# An antibody Fv against a polymerase beta nucleotidyltransferase domain protein

Our target is a polymerase beta nucleotidyltransferase domain-containing protein from Gammaproteobacteria, possibly just one domain of it. The site combines a helical surface, a neighbouring strand and nearby loops.

Here is the target: MIINLDKISPLNHEVISFFEELANNPKVEELIVFGSRACGDYDTYSDVDLAVVAPTFTKAEWVMLYAQAIHDIRTVLKISIVNYVSNPERLKKRIRQNGVVIYES

And here is our starting antibody Fv: VH: QVQLQQWGAGLLKPSETLSLTCAVYGVSYGNYYYYWIRQPPGKGLEWIGEISQSGTTLYNPSLKSRVTISVDTSKNQFSLKLSSVTAADTAVYYCARDEIIFSGGTFEFNNIWGQGTMVTVSS VL: DIQMTQSPSSLSASVGDRVTITCRASQSVGSFVNWYQQKPGKAPKLLIYANSFLQSGVPSRFSGSGSGTDFTLTISSLQPEDFATYYCQQWTNTESTFGQGTKLEIK

Computed backbone of the complex, before any changes:
């Protein structure tokens, strides 16, 4: 398993499998879990917030990723998948300050 | 409904540079792509090009040598420059934005257009 | 350059009819096709994003289908407010192209 989940709350297999498939994409440089799951304020139904660092992803690749997430992740958890690079610097800083890096290429 | 605000000079002489600007509303965790599209009177839509929030551009190959699209995040604006205009560049020019979001387990997209700016190049 | 050829260029139909409009790409564009409606004097309005994602607020009588090179917009039961010109648009990784448009006339 090329992702490191030691510092975040347990995730179901569908989410883990989706994150591992993302990490296998050569254009993905980092995956960062942020929000409640990263900072210890979590329960079984806490949202999953993932920032994806993929500077060379095209619009088509983002749409394909999101379509795949809808198809593959069948869970009651609310999941957000964020394009890290497209965010303003203030939001990038919040992700870094409150997040856990689970993968680096 | 919601409509982007766009502005710029609408009457040009041949060889001048067309310059149009479009306002960008607040940006959140989504993916944002900004477009310029034109429509000659009585004719169809022609894609001019696009720019991502991070500054990556794609241009219509037939216009690429004359077109520059830029985004200024400090002013919340994106712009079009089209150099060396001729009468063939007479059209309504639209800006548009895609917002593409995966949040709360749902895939959402919002597409909004500007009001259009009629640009006439005299002959 | 990727060409998008719409068919038909114009079409007359009655309220309640099922209407189909097609676009053919000169090479595969995957599912990266949008459909727009434009009324005279107005900016285009997105109906269908990426072939199958219906825009919020668009009636469910509008649907998109196809993949690769052949794409179809369907209006299942034509309404009077559907009088407009319709455009397809491909958007791949390198460029975007609109079809030439289909003018839909009611009656």
């Amino acid at each position: 398993m090329i992702i490191n989940l030691d510092k975040i709350s347990p995730l179901n297999h569908e989410v883990i499998s989706f994150f591992e498939e993302l990490a296998n994409n050569p254009k993905v440089e980092e995956l960062i879990v942020f929000g409640s799951r990263a900072c210890g304020d979590y329960d079984t139904y806490s949202d999953v917030d993932l920032a994806v660092v993929a500077p060379t992803f095209t619009k088509a690749e983002w749409v394909m990723l999101y379509a795949q997430a809808i198809h593959d992740i069948r869970t009651v958890l609310k999941i957000s998948i964020v394009n890290y690079v497209s965010n303003p610097e203030r939001l990038k800083k919040r992700i870094r300050q409150n997040g856990v890096v689970i993968y680096e290429s | 409904q919601v409509q982007l605000q766009q502005w710029g000079a609408g009457l040009l002489k041949p060889s001048e540079t067309l310059s149009l600007t479009c306002a960008v509303y607040g940006v959140s965790y989504g993916n944002y792509y900004y477009y310029w599209i034109r429509q000659p009177p009585g004719k169809g839509l022609e894609w001019i090009g696009e720019i991502s929030q991070s500054g990556t551009t794609l241009y219509n190959p037939s216009l690429k040598s004359r077109v520059t699209i830029s985004v200024d995040t400090s002013k919340n604006q994106f712009s079009l420059k089209l150099s060396s205009v001729t009468a063939a560049d007479t059209a309504v020019y639209y800006c548009a934005r895609d917002e593409i979001i995966f949040s709360g387990g749902t895939f959402e997209f919002n597409n909004i257009w500007g009001q259009g700016t009629m640009v006439t190049v005299s002959s | 350059d990727i060409q998008m050829t719409q068919s038909p260029s114009s079409l007359s139909a009655s309220v309640g009819d099922r209407v189909t409009i097609t676009c053919r790409a000169s090479q595969s564009v995957g599912s990266f096709v949008n459909w727009y409606q434009q009324k005279p004097g107005k900016a285009p309005k997105l109906l269908i994003y990426a072939n199958s994602f219906l825009q919020s607020g668009v009636p469910s009588r509008f649907s998109g289908s196809g993949s690769g090179t052949d794409f179809t917009l369907t209006i299942s039961s034509l309404q009077p407010e559907d009088f407009a010109t319709y455009y397809c648009q491909q958007w791949t990784n390198t460029e975007s192209t609109f079809g030439q448009g289909t003018k839909l006339e009611i009656k």

Everything I say about structure and binding comes from computational prediction, with nothing measured. Numbering runs sequentially along each chain. I label antibody residues heavy or light; all others belong to the target. Each mutant is made from, and compared with, the best design so far, our baseline.

## The strand beside CDR-H3

We begin with heavy Gly105 to Asn. The glycine makes a backbone-to-backbone hydrogen bond with Ile79. What happens to predicted binding is that it goes up.

Asparagine keeps that bond, rests against Ile79 and adds side-chain hydrogen bonds to the backbone of Leu77 and Ile79. These probably outweigh the loss of heavy Gly104's bond to Ser80. This mutant becomes our baseline.

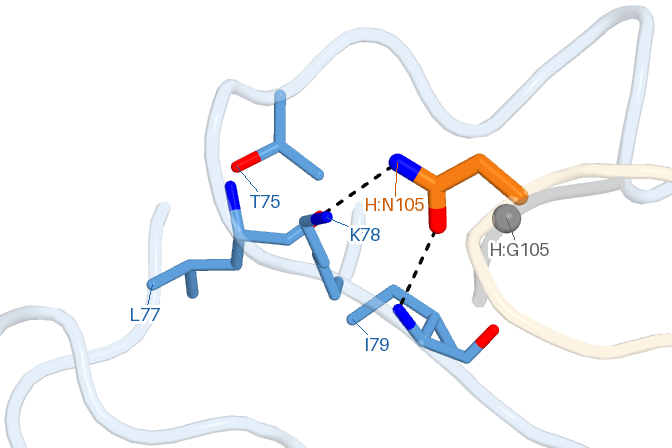
Heavy Gly105 to Asn near target Leu77 and Ile79, with the old residue gray, the new orange and the target blue. Dashes in these pictures mark polar contacts in a single prediction; the description keeps to bonds found in a majority of the models.

## CDR-H1 and CDR-L3

Now take heavy Tyr29 to Asp together with light Trp91 to Asn. The tyrosine lies against Val82 and Leu91, the tryptophan against Lys59, Ala60 and Val63. As for this pair, predicted binding improves.

The aspartate contacts Pro88, while the asparagine only grazes Lys59 and Ala60. Lys59 trades a hydrogen bond with heavy Tyr35 for a salt bridge with heavy Glu50, and heavy Phe107 reaches Ala67, though some packing on Ser86 and Met64 disappears. The new salt bridge may help, but we cannot credit either mutation alone. Both enter the baseline.

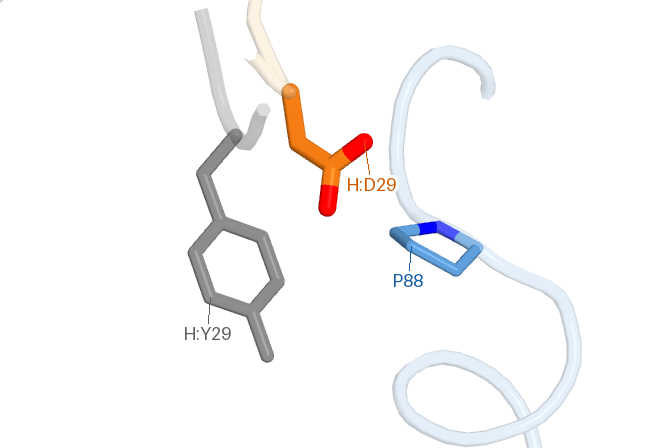
Heavy Tyr29 to Asp beside target Pro88, with the old binder laid onto the new pose.

## The helix and its neighbouring strand

Consider heavy Phe102 to Leu with heavy Ser103 to Asp. The phenylalanine sits among Tyr66, Ala69, Ile70 and strand residues Ile79 through Ile81; the serine hydrogen-bonds to Ser80. Relative to the baseline, computed binding deteriorates sharply.

No reliable pose emerges, so contacts cannot tell us why. We keep neither mutation.

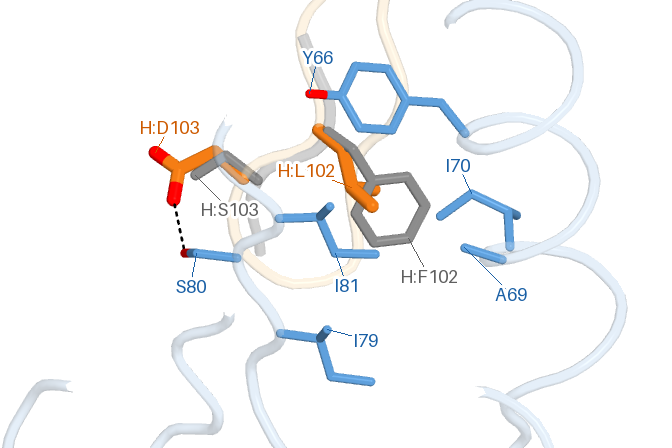
Heavy Phe102 to Leu and heavy Ser103 to Asp, with target Tyr66, Ile70, Ser80 and Ile81.

Next is heavy Tyr33 to Asn, in CDR-H1, where the ring leans on Lys59. This mutant is predicted to underperform the baseline by a wide margin.

Its placement is uncertain, but perhaps a small amide cannot support the lysine's hydrocarbon stem as a ring does. Tyrosine stays.

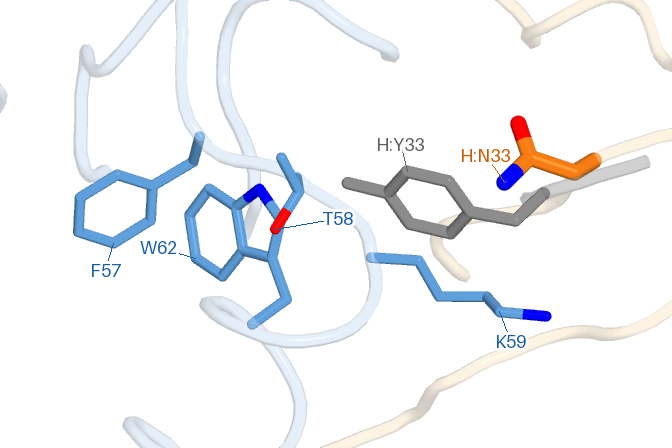
Heavy Tyr33 to Asn, with target Lys59 and Trp62.

In CDR-L1, light Phe32 to Tyr alters a ring touching Ala60 and Val63. What happens to modelled binding is that it stays about where it was.

Tyrosine touches the same residues, so its hydroxyl seems to add little. We retain phenylalanine.

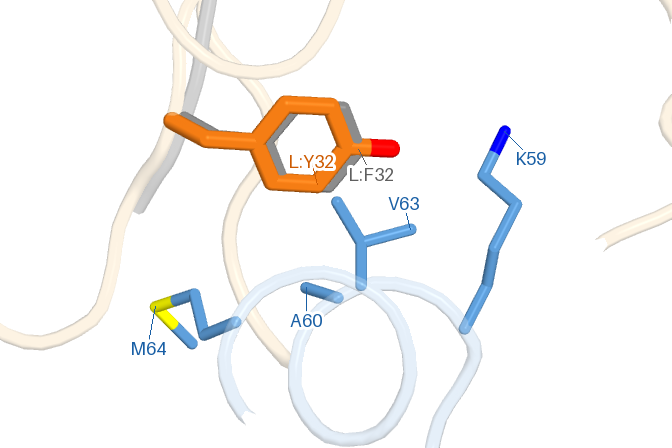
Light Phe32 to Tyr, with target Ala60 and Val63.

Now we pair heavy Gly30 to Asp with heavy Gly104 to Glu. Both glycines form backbone hydrogen bonds, the former to Ser86, the latter to Ile79 and Ser80. As for these mutations, predicted binding is essentially unaffected.

Aspartate loses the Ser86 bond. Glutamate keeps its backbone bonds and meets Lys78, while heavy Ser103 loses its bond to Ser80. With added light-chain contacts to Lys59 and Met64, gains and losses may cancel. The baseline stands.

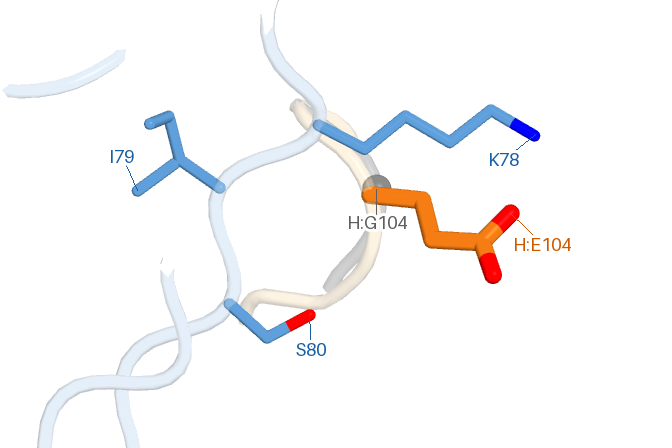
Heavy Gly104 to Glu, with target Lys78, Ile79 and Ser80.

## Along CDR-H3

Heavy Asp98 to Gly changes a residue that forms a salt bridge with Lys59. Against the baseline, predicted binding deteriorates greatly.

Glycine makes no lasting target contact. Heavy Tyr35 regains its bond to Lys59, but that apparently cannot replace a charged partner, and interactions with Asn83, Ser80 and Val63 are also lost. Aspartate stays.

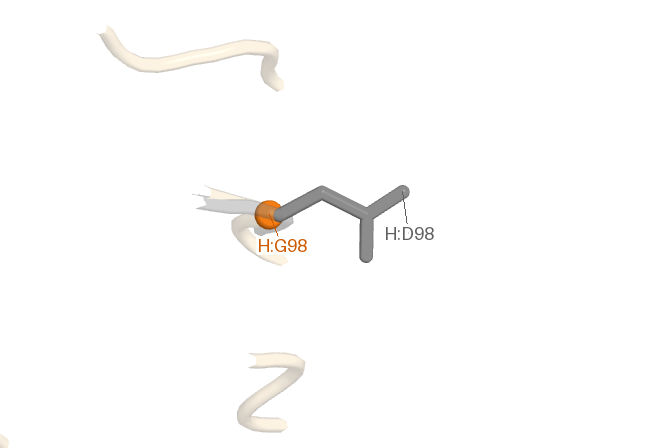
Heavy Asp98 to Gly, with the old binder laid onto the new pose and no target residue near enough to draw.

What about heavy Ile100 to Asp? The isoleucine nestles against Lys59, Val63 and Tyr66. This mutant is predicted to fall far below the baseline.

There is no dependable pose to inspect, though burying a carboxylate against largely nonpolar surfaces is probably costly. We keep isoleucine.

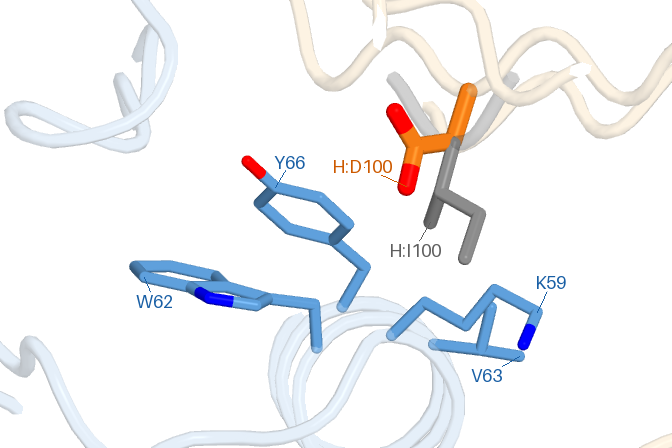
Heavy Ile100 to Asp, with target Lys59, Val63 and Tyr66.

Here is heavy Phe102 to Leu alone, replacing the ring that spans helix and strand. What happens to computed binding is that it drops steeply.

Leucine still touches Tyr66, Ile70 and Ile81 and keeps the backbone bond to Ile81, but loses Ala69, Ile79 and Ser80. It seems too small for the space, so phenylalanine remains.

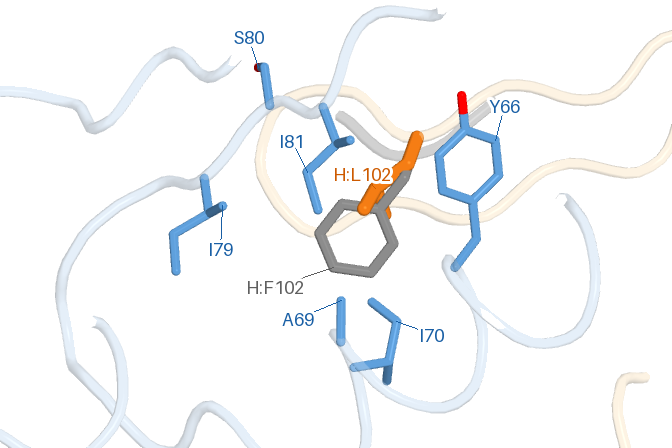
Heavy Phe102 to Leu, with target Tyr66, Ala69, Ile70 and Ile79 through Ile81.

And heavy Ser103 to Asp alone, replacing the hydroxyl bonded to Ser80? With this mutation, predicted binding suffers.

Aspartate merely brushes Ile79 and Ser80, and heavy Gly104 also loses its Ser80 bond. Disrupting this small polar network is the likely cost. Serine stays.

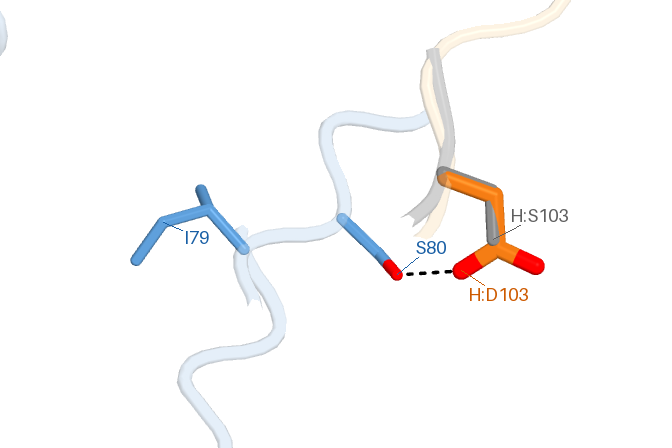
Heavy Ser103 to Asp, with target Ile79 and Ser80.

## Across the helical face

Next come light Gly30 to Glu and light Phe53 to Tyr. The glycine skims Met64, and the phenylalanine, in CDR-L2, covers Ala67 and Ile70. Relative to the baseline, modelled binding deteriorates.

Glutamate finds no stable partner, tyrosine retains only Ile70, and heavy Gly104 loses its Ser80 bond. Added polarity may suit this greasy patch poorly, though either mutation could be responsible. Neither is kept.

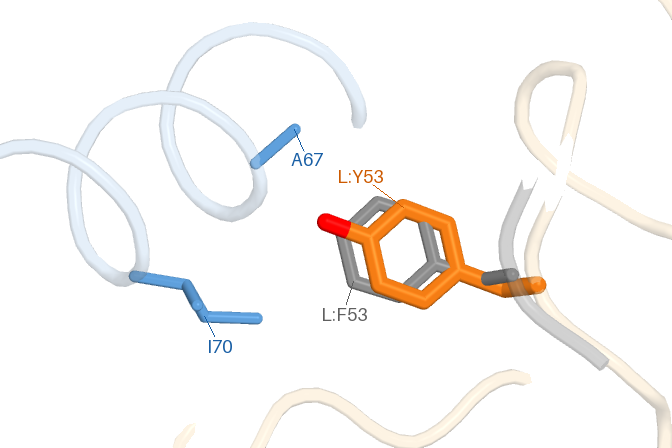
Light Phe53 to Tyr, with target Ala67 and Ile70.

Take heavy Ile100 to Leu with heavy Ser103 to Ile. The old residues supply, respectively, packing on Lys59, Val63 and Tyr66 and a hydrogen bond to Ser80. This mutant is predicted to underperform the baseline.

Leucine keeps those neighbours and adds Trp62, and contacts appear elsewhere with Thr58 and Glu61. But heavy Ile103 has no hydroxyl for Ser80. That loss would fit the aspartate result, although leucine could also contribute. We drop both.

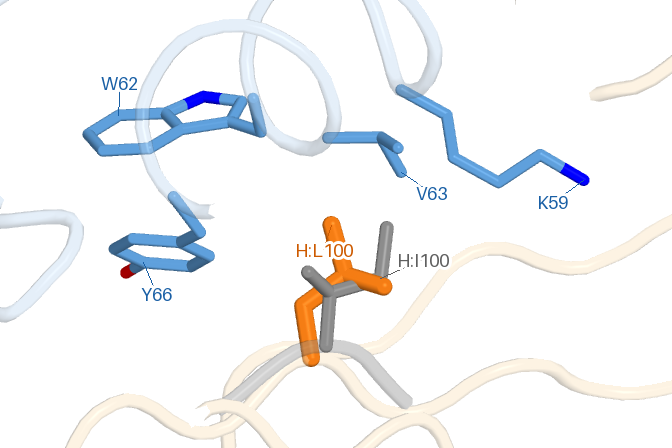
Heavy Ile100 to Leu, with target Lys59, Trp62, Val63 and Tyr66.

## The rim

Heavy Thr56 to Ile changes a CDR-H2 residue with no consistent target contact. What happens to predicted binding is that it roughly stays put.

Isoleucine reaches the target's own Thr56, and heavy Asn31 gains a hydrogen bond to Ser86. These contacts may be too peripheral to matter. The baseline stands.

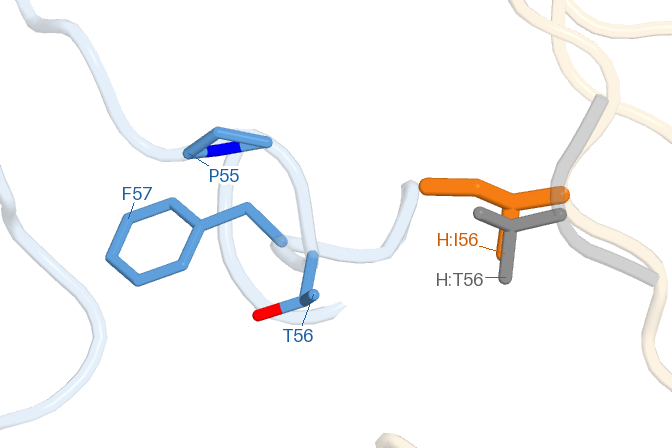
Heavy Thr56 to Ile, with target Pro55, Thr56 and Phe57.

Light Gly30 to Ile revisits the glycine that skims Met64. As for this mutation, computed binding is largely unaffected.

Isoleucine settles against Met64, and the light chain gains packing on Lys59 and Thr58. The contacts do not explain why this brings no benefit. Glycine stays.

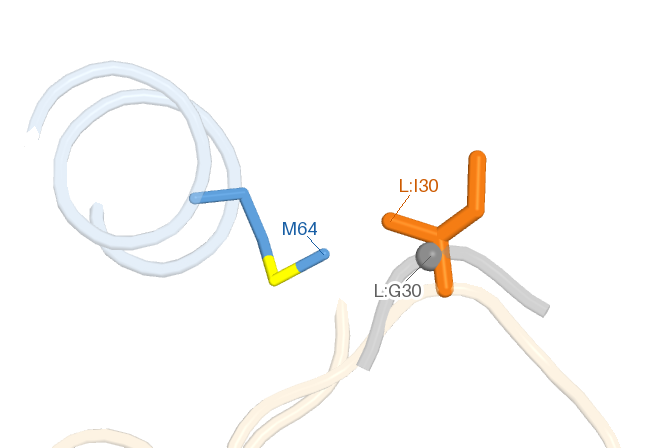
Light Gly30 to Ile, with target Met64.

Now combine heavy Asp29 to Ser with light Thr92 to Gly. The aspartate rests on Pro88; the threonine grazes Ala60. Relative to the baseline, predicted binding persists about unchanged.

Serine lets go of Pro88, glycine still grazes Ala60, and light Phe32 picks up Lys59. The Pro88 contact therefore looks dispensable, at least in this combination. Neither mutation is adopted.

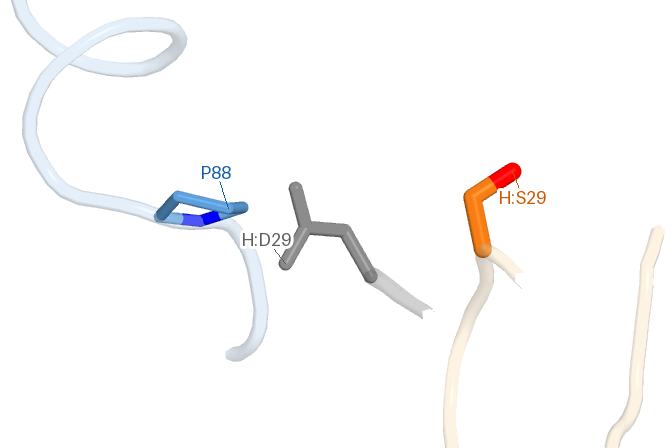
Heavy Asp29 to Ser, with target Pro88.

## The whole interface

Our best design carries heavy Gly105 to Asn, heavy Tyr29 to Asp and light Trp91 to Asn. It is predicted to bind far better than the start, with a confidently modelled interface.

Here is its sequence: VH: QVQLQQWGAGLLKPSETLSLTCAVYGVSDGNYYYYWIRQPPGKGLEWIGEISQSGTTLYNPSLKSRVTISVDTSKNQFSLKLSSVTAADTAVYYCARDEIIFSGNTFEFNNIWGQGTMVTVSS VL: DIQMTQSPSSLSASVGDRVTITCRASQSVGSFVNWYQQKPGKAPKLLIYANSFLQSGVPSRFSGSGSGTDFTLTISSLQPEDFATYYCQQNTNTESTFGQGTKLEIK

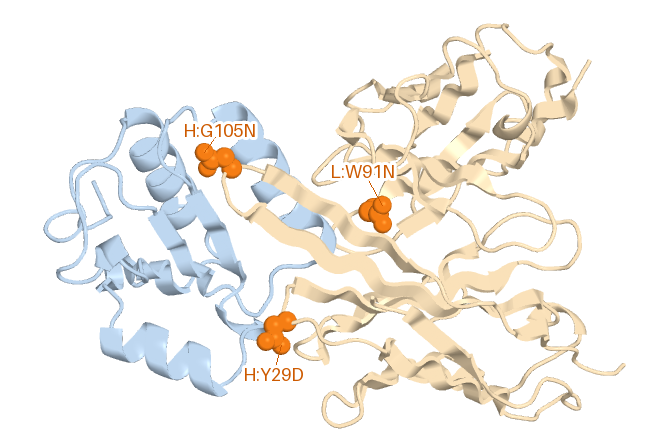
The final complex, with the target pale blue, the binder pale orange and side chains that differ from the start as orange spheres.

So what does this target want? Around Lys59, the predictions favor acidic partners, heavy Asp98 and probably heavy Glu50, alongside the ring of heavy Tyr33. Across Val63, Tyr66 and Ile70, they favor hydrophobic cover, particularly heavy Ile100 and the full aromatic ring of heavy Phe102. Along the strand, they favor backbone pairing reinforced by hydrogen bonds from heavy Ser103 and heavy Asn105.

Extra packing at the rim brings little predicted gain. The changes to avoid, on this evidence, are removing the acid at heavy Asp98, shrinking the rings of heavy Tyr33 or heavy Phe102, putting an acid at heavy Ile100, and giving up the hydroxyl of heavy Ser103.